# Side-chain swaps in a nanobody against a Rhizobiaceae DUF7674 protein

The target is a DUF7674 domain-containing protein from Rhizobiaceae.

Target sequence: MNATEFTDRLRILLPEFTRIEERLKLEFFPAPIGIVSLCGEVGWHIAANFHSLRNLRALFEVIEAAMARGNDGLKNAVATGLIEGLISSSDNHLSEWEIIVPYLGMESKVYADAWIKFTDTGTISE

Starting nanobody, numbered sequentially along the chain: EVQLVESGGGVVQPGGSLRLSCVASRIISNLGMKAWYRQTPGNQRDWLATIALFGSAEYADSVKGRFTVSRDNAKNTVYLQMNSLRPEDTALYYCRDWFPKYWGQGTLVTVSS

Computed backbone of the complex, before any changes:
């Protein structure tokens, strides 16, 4: 799975994907949208609208397919962008992480757990 | 209050190098994605680079190969190493927190002979 194949599937499954894409095109102009940044925005959006979105199971299946079978660039973008966006939106009280966790596939969960563990042990605190 | 503070700007000759820093002014558990932008008078802010928590980075084509973004998560600090600077790199450089969307005050880079 490459980035184009992934974004085409998201455009079908996620009603606001085209609006997100259009907004980022304006923000990134004249540069093309970065795939990590796009994935981050998607992850944030999914968590922020978790209770109102349809197709959640299909969305998370596509996310897991990218994590498991994506090319290296796509895997990196989904892991470091989309999964971080999901967690960051939850940390900002836009959704509850506990309700999202059951939708994560194996590769997505491994990354999310590592991210959370790092922030619990690597944060600057006394 | 103030969340992000950029530093390291200055005057440099063409071909020179500068390293910008972006540090949170308060210690908070905000380790999300960060980005660098720049702005010239009369124009919008231009995206330059994005960096995720574990160091994954993206670059605008205009700076790819010359600029490198990095981070030190223990210091909640993001860096922009700028090499092979050109007069067209003259701008006000901003650090941005991705979520929530916060901007620093900017640090001025002037590239002139």
């Amino acid at each position: 799975m490459n980035a184009t194949e992934f974004t085409d599937r998201l455009r079908i499954l996620l009603p606001e994907f085209t609006r997100i894409e259009e907004r980022l095109k304006l923000e990134f102009f004249p540069a093309p949208i970065g795939i990590v940044s796009l994935c981050g925005e998607v992850g944030w959006h999914i968590a922020a609208n978790f209770h109102s979105l349809r197709n959640l199971r299909a969305l998370f299946e596509v996310i897991e397919a990218a994590m498991a079978r994506g090319n290296d660039g796509l895997k990196n973008a989904v892991a470091t962008g989309l999964i971080e966006g999901l967690i960051s939106s939850s940390d900002n009280h836009l959704s509850e992480w506990e309700i999202i966790v059951p939708y994560l596939g194996m590769e997505s969960k491994v990354y999310a757990d590592a991210w959370i563990k790092f922030t619990d042990t690597g944060t600057i605190s006394e | 209050e103030v969340q992000l503070v950029e530093s390291g700007g200055g005057v440099v000759q063409p071909g020179g190098s500068l390293r910008l820093s972006c540090v949170a002014s308060r210690i908070i558990s905000n380790l999300g994605m960060k980005a660098w932008y720049r702005q010239t008078p009369g124009n919008q802010r231009d995206w330059l680079a994005t960096i995720a928590l574990f160091g994954s980075a993206e670059y605008a084509d205009s700076v790819k190969g010359r600029f490198t973004v990095s981070r030190d998560n223990a210091k909640n600090t993001v860096y922009l190493q700028m090499n092979s600077l050109r007069p067209e790199d003259t701008a006000l450089y901003y650090c941005r927190d991705w979520f929530p969307k916060y901007w620093g005050q900017g640090t001025l880079v002037t590239v002139s002979s």

Every structure and every effect on binding here is a computer prediction, not a measurement.

## Design 1: A52→L and F99→I

Problem: I'm tempted to drop the binder's A52→L and F99→I swaps. Would that mean missing a better binder?

Solution: No, predicted binding falls sharply. In the starting design, our first incumbent, A52 in CDR2 rests against target T80, and F99 in CDR3 against target G40, E41 and W44. The variant cannot be placed reliably. Leucine may crowd a tight spot, or isoleucine may cover less than the ring does.

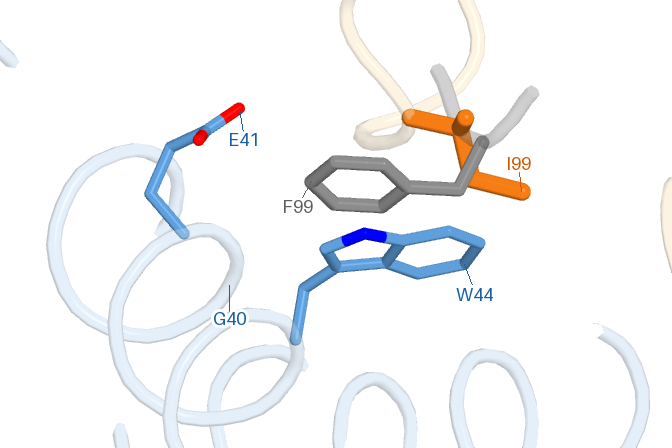
F99→I near target G40, E41 and W44, with the old side chain gray, the new one orange and target residues blue. Throughout, dashed lines are the polar contacts of just the one model drawn; some don't hold up in repeat predictions, and the text doesn't count them.

## Design 2: G32→Q and K101→N

Problem: Is the G32→Q, K101→N variant worth pursuing?

Solution: No, it is predicted to bind worse. Q32 in CDR1 reaches target S88, where glycine has no lasting contact, but N101 in CDR3 gives up lysine's salt bridge to target E27. The lost charge pair or glycine's lost flexibility could be responsible.

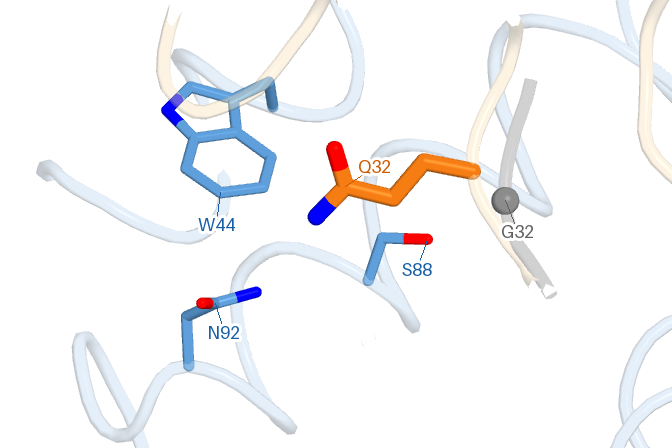
G32→Q beside target W44, S88 and N92.

## Design 3: F54→K

Problem: Is F54→K expected to keep, gain or lose binding?

Solution: It is likely to lose binding. F54 in CDR2 nestles against target Y111, W115 and F118, and with lysine no dependable binding geometry emerges. A flexible, charged side chain is probably a poor partner for this aromatic patch.

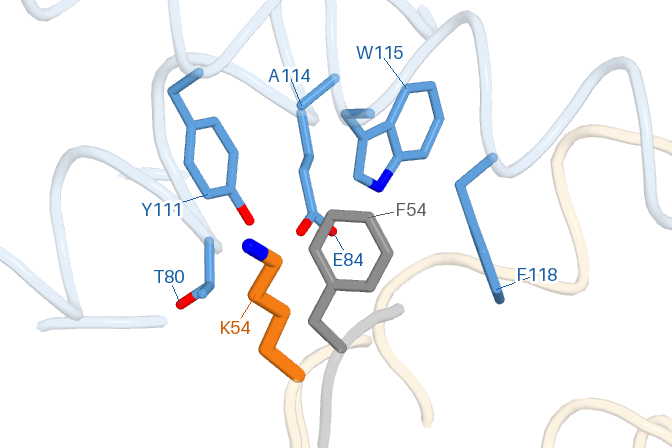
F54→K among target residues including Y111, W115 and F118.

## Design 4: S56→G and E58→D

Problem: Would S56→G with E58→D make a stronger or a weaker candidate?

Solution: Stronger, the prediction says, and it becomes the incumbent. Both swaps lie in CDR2. G56 surrenders serine's hydrogen bonds to target N76 and T80 and only grazes that surface. D58, like the glutamate, accepts hydrogen bonds from the backbone of target V36 and S37 and from the S37 side chain, though it loses touch with target I35 here. Shorter side chains may let the loop settle more comfortably, but neither swap is tested alone.

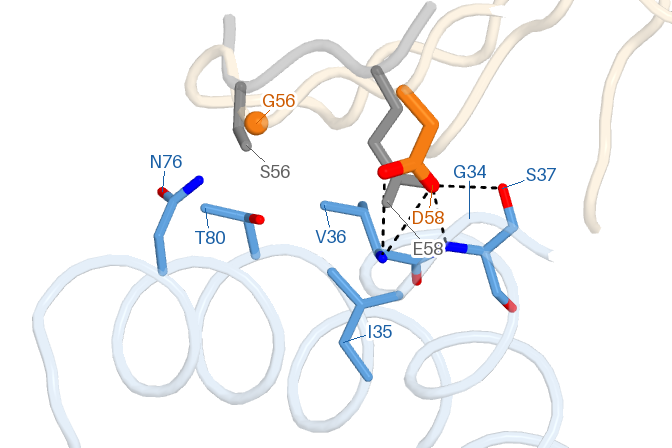
E58→D and S56→G near target G34, I35, V36, S37, N76 and T80.

## Design 5: W98→Y and P100→W

Problem: Would W98→Y with P100→W strengthen the binder's grip?

Solution: No, predicted binding stays roughly level, and the incumbent stands. In CDR3, Y98 retains tryptophan's hydrogen bond to target E41 and adds one to the target S37 backbone, but loses target F28. W100 reaches target S88 and hydrogen-bonds to target N92, where proline has no steady partner. Tyrosine may be an adequate substitute, or gains and losses may cancel.

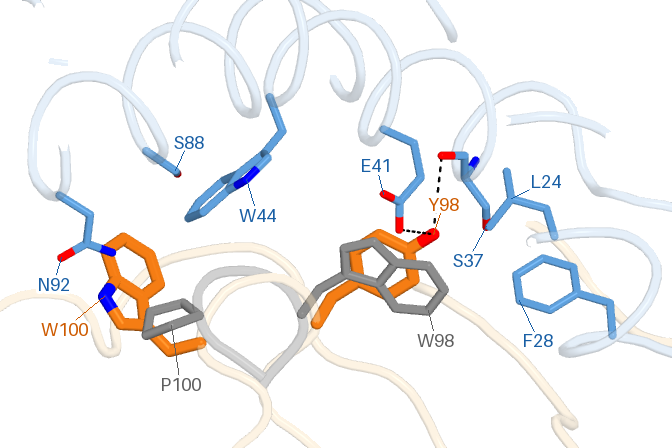
W98→Y and P100→W with target F28, S37, E41, S88 and N92.

## Design 6: W98→R

Problem: Would dropping W98→R mean missing a better binder?

Solution: No, computed binding declines steeply. W98 lies against target F28, S37 and E41 and hydrogen-bonds to E41, whereas the arginine variant finds no reliable placement. This lone swap suggests that a positive charge near the target's glutamates cannot replace a broad aromatic face.

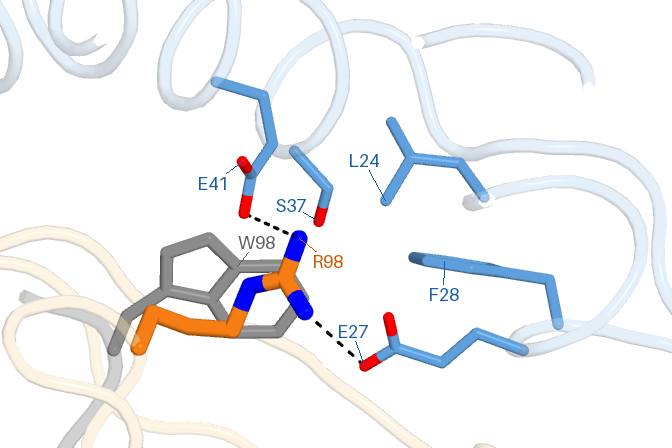
W98→R near target L24, E27, F28, S37 and E41.

## Design 7: I28→G and P100→R

Problem: Is the I28→G, P100→R variant worth pursuing?

Solution: Yes, it is predicted to bind better and becomes the incumbent. Position 28 in CDR1 has no steady target contact either way, and R100 only brushes target S88. Meanwhile, binder F99 loses target E41, and binder K101 ends up near the like-charged target R23. These contacts do not explain the gain, although exchanging proline and adding glycine could reshape the loops.

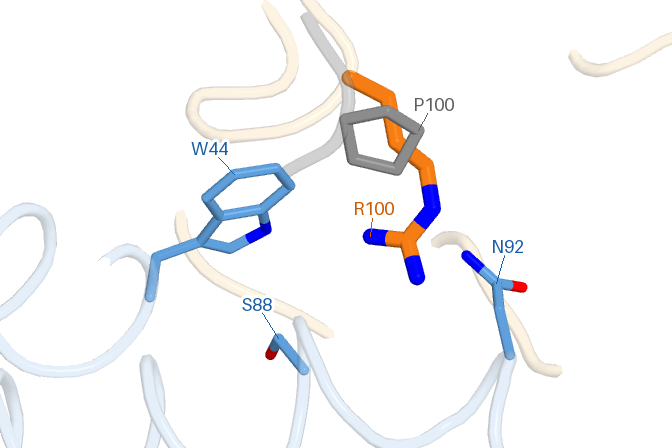
P100→R beside target W44, S88 and N92.

## Design 8: L53→I and R100→T

Problem: Is L53→I with R100→T expected to keep, gain or lose binding?

Solution: It is likely to lose binding. I53 in CDR2 preserves leucine's backbone hydrogen bond to target E84 and its packing against target W115 and F118, and also leans on E84. T100 loses the faint touch on target S88, and binder L31 leaves target T119. Branching near the backbone might shift either loop, but the cause is unresolved.

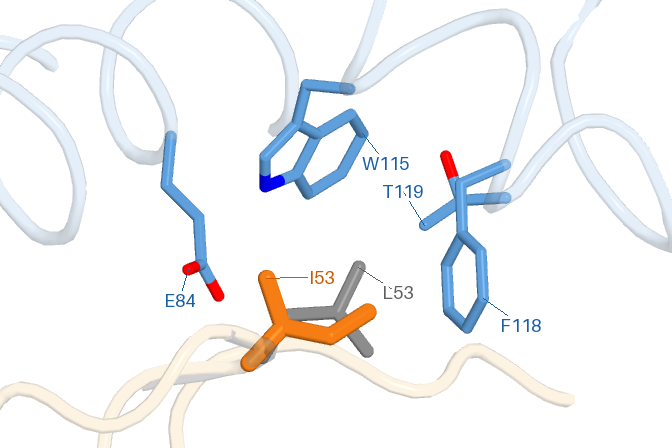
L53→I with target E84, W115, F118 and T119.

## Design 9: N30→G

Problem: Would N30→G make a stronger or a weaker candidate?

Solution: Neither; it seems equivalent in the prediction, so N30 stays. This CDR1 position makes no lasting target contact as asparagine or glycine, which probably explains the tolerance.

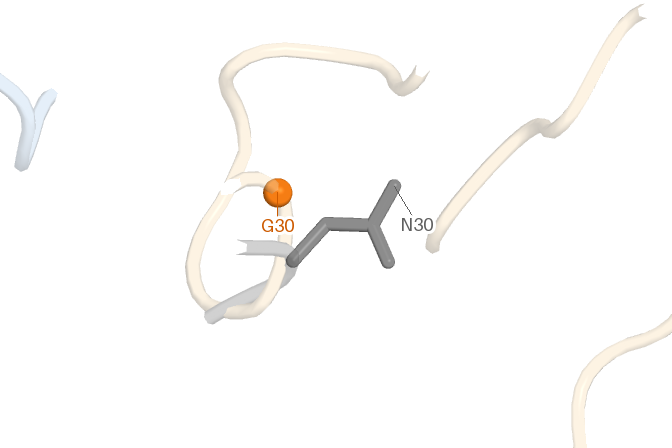
N30→G, with no target residue close enough to be drawn.

## Design 10: G56→P and W98→F

Problem: Would G56→P with W98→F strengthen the grip?

Solution: No, the modelled grip weakens greatly. F98 touches target S37, G40 and E41, but lacks the incumbent tryptophan's contacts with target L24 and F28 and its hydrogen bond to E41. Tyrosine, tolerated earlier, can donate that bond; phenylalanine cannot. P56 sits against target T80 and may also distort CDR2, since binder D58 loses a bond to the target I35 backbone that it makes in the current incumbent.

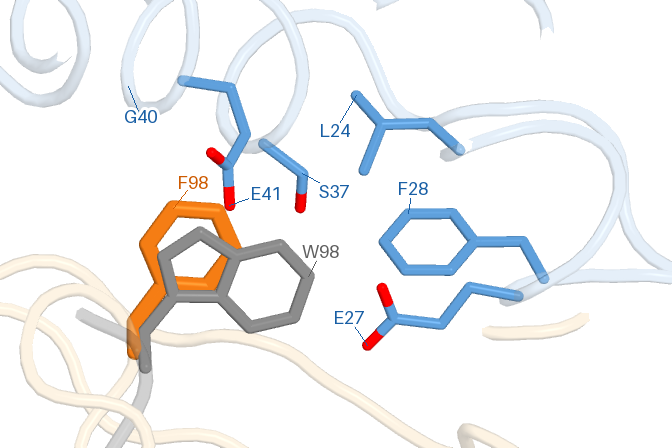
W98→F near target L24, F28, S37, G40 and E41.

## Design 11: I27→M and F99→R

Problem: I'm inclined to discard I27→M with F99→R. Would I be missing a better binder?

Solution: No, predicted binding is far poorer. The incumbent's F99 spans target G40, W44, G85 and S88. R99 keeps W44, bonds to the G40 backbone and forms a salt bridge with target E41, but leaves G85 and S88. Position 27 in CDR1 has no steady target contact either way, so the missing ring is the likelier, though unproven, cause.

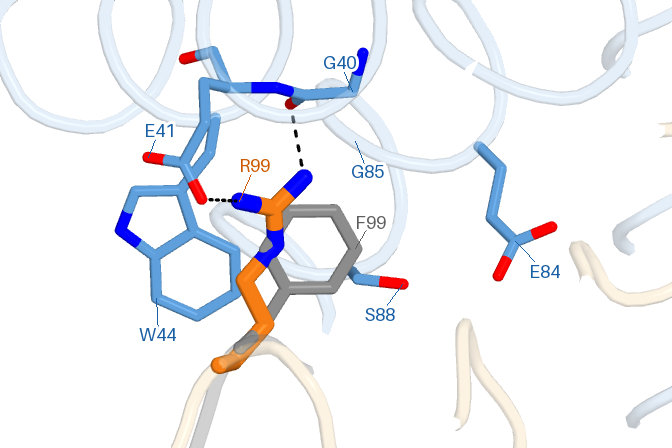
F99→R with target G40, E41, W44, G85 and S88.

## Design 12: R96→Y and W98→K

Problem: Is the R96→Y, W98→K variant worth pursuing?

Solution: No, it is expected to bind much worse. Y96 in CDR3 forfeits arginine's salt bridge to target E27. K98 pairs with target E27 and E41 but abandons tryptophan's packing, including that against target L24 and F28. As with arginine at 98, charge appears to be no substitute for the ring, though the swap at 96 may contribute.

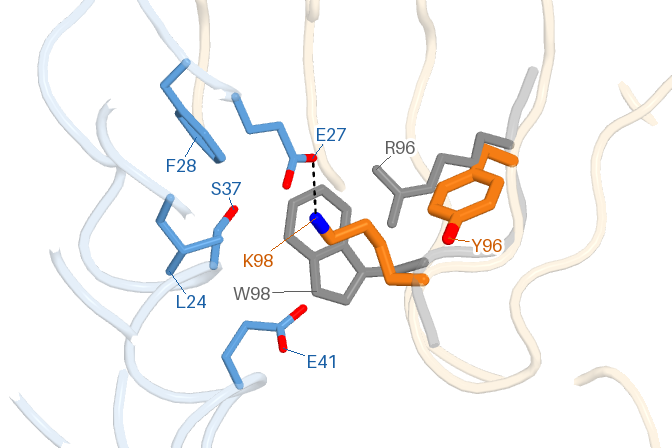
W98→K and R96→Y near target L24, E27, F28, S37 and E41.

## Design 13: D58→N and F99→L

Problem: Is D58→N with F99→L expected to keep, gain or lose binding?

Solution: A large loss is likely, and the variant has no trustworthy placement. D58 bonds to the backbone of target I35, V36 and S37, whose NH groups should suit a charged carboxylate better than a neutral amide. Leucine may also cover less of the surface around target W44 than F99 does. Either swap could be to blame.

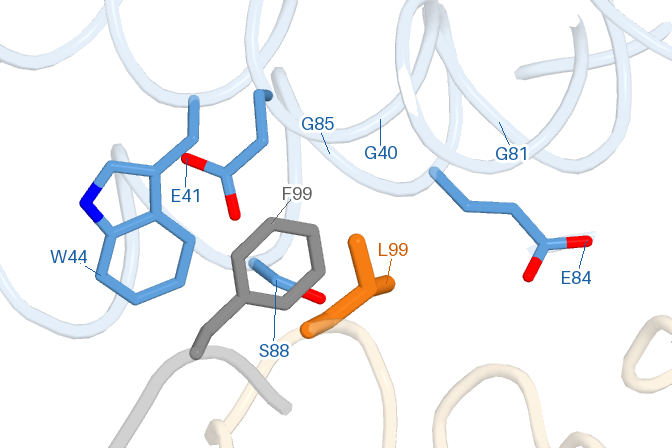
F99→L with target residues including G40, W44, G85 and S88.

## Design 14: L31→I

Problem: Would L31→I make a stronger or a weaker candidate?

Solution: Neither; predicted binding is about equal, so L31 stays. Leucine in CDR1 touches target T119, while isoleucine holds no steady contact. That contact therefore seems to contribute little.

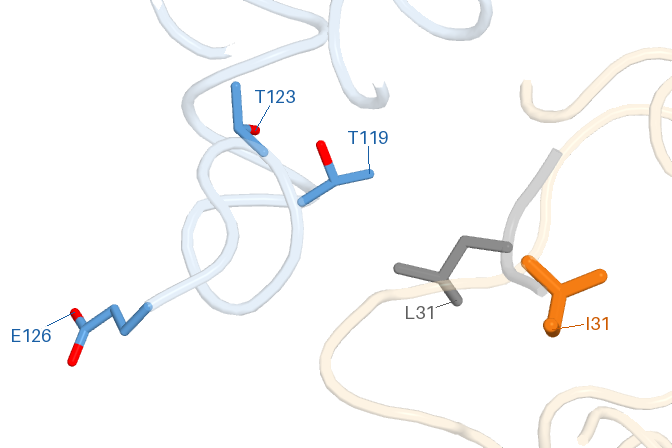
L31→I beside target T119, T123 and E126.

## Design 15: A57→T

Problem: Would A57→T strengthen the grip?

Solution: Yes, computed binding improves, and this becomes the incumbent. Alanine and threonine alike only skim target V36 and N76, so the contacts do not explain it. Threonine favors extended backbones and might steady CDR2 next to binder D58.

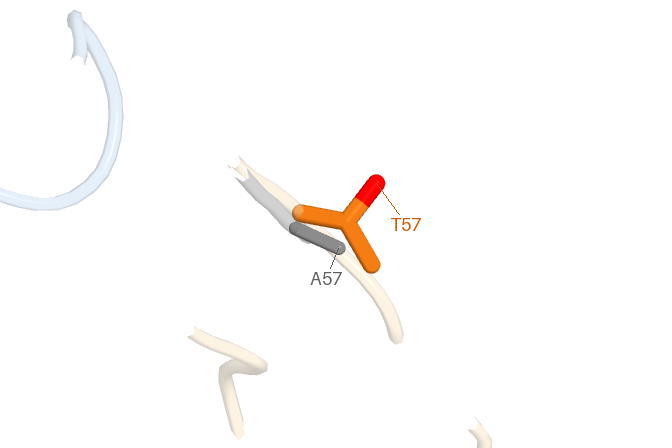
A57→T, with no target residue near enough to be drawn.

## Design 16: M33→F and W98→K

Problem: Would dropping M33→F with W98→K mean missing a better binder?

Solution: No, predicted binding drops heavily. F33 in CDR1 meets target V36 and S37, but the backbone hydrogen bond from M33 to target E84 disappears. K98 trades tryptophan's packing and its bond to target E41 for a salt bridge with target E27. The result fits a need for a ring at 98, although F33 may add to the loss.

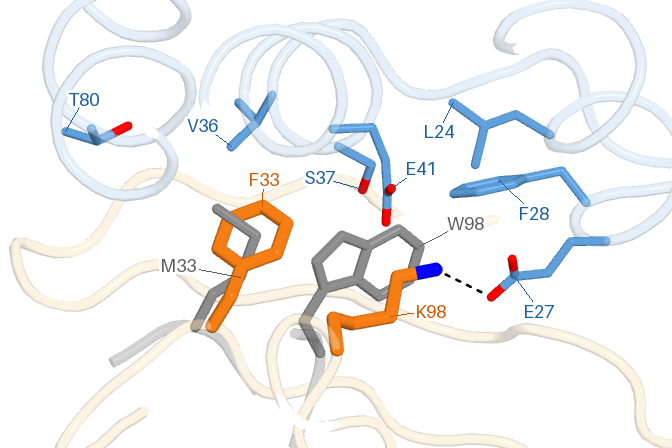
W98→K and M33→F near target E27, F28, V36, S37 and E41.

## Design 17: R26→D and F54→Y

Problem: Is the R26→D, F54→Y variant worth pursuing?

Solution: No, it is predicted to bind far worse. Y54 meets target Y111, W115 and F118 just as phenylalanine does, and position 26 in CDR1 has no steady target contact before or after. The contacts leave the loss unexplained. The hydroxyl may be costly to bury, or the charge reversal may act indirectly.

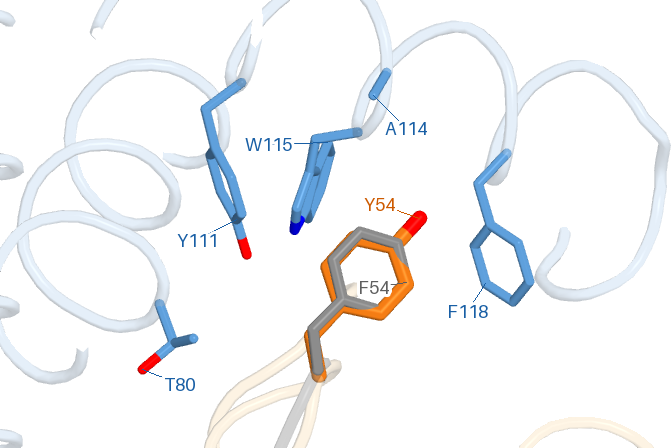
F54→Y with target residues including Y111, W115 and F118.

## What this target wants from a binder

The best overall is design 15, carrying I28→G, S56→G, A57→T, E58→D and P100→R. Its interface is modelled with confidence, and its predicted binding is far better than the starting nanobody's.

Final sequence: EVQLVESGGGVVQPGGSLRLSCVASRIGSNLGMKAWYRQTPGNQRDWLATIALFGGTDYADSVKGRFTVSRDNAKNTVYLQMNSLRPEDTALYYCRDWFRKYWGQGTLVTVSS

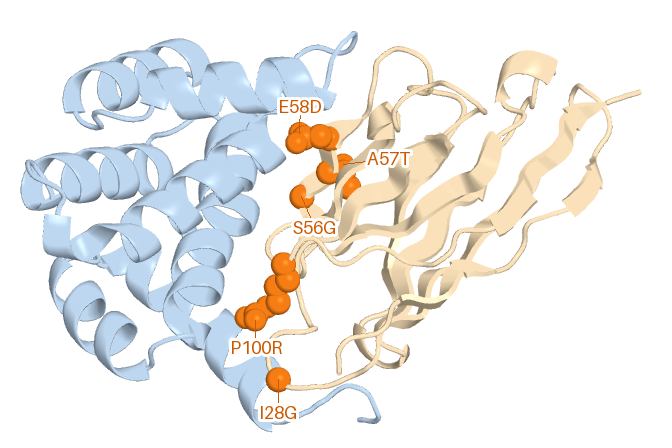
The whole final complex, with the target pale blue, the binder pale orange and side chains that differ from the start as orange spheres.

In CDR3, the predictions favor an aromatic hydrogen-bond donor at 98, facing target F28, S37 and E41. Tryptophan serves, and tyrosine is tolerated alongside W100. They also favor keeping F99 against target W44 and R96 paired with target E27, though these are only ever replaced together with other swaps.

In CDR2, they favor nonpolar L53 and F54 on the target's aromatic patch around W115 and F118, a small residue at 52 against target T80, and the G56, T57, D58 stretch, whose carboxylate grips the target backbone from I35 to S37. Framework Y37 and W47, never varied, add contacts with target E27 and F28 respectively.

The predictions argue against trading the rings at 54, 98 or 99 for positive charges, even where a new salt bridge forms. Positions 30 and 31 tolerate the swaps tried, and the gain at 57 suggests that residues with little target contact are still worth exploring.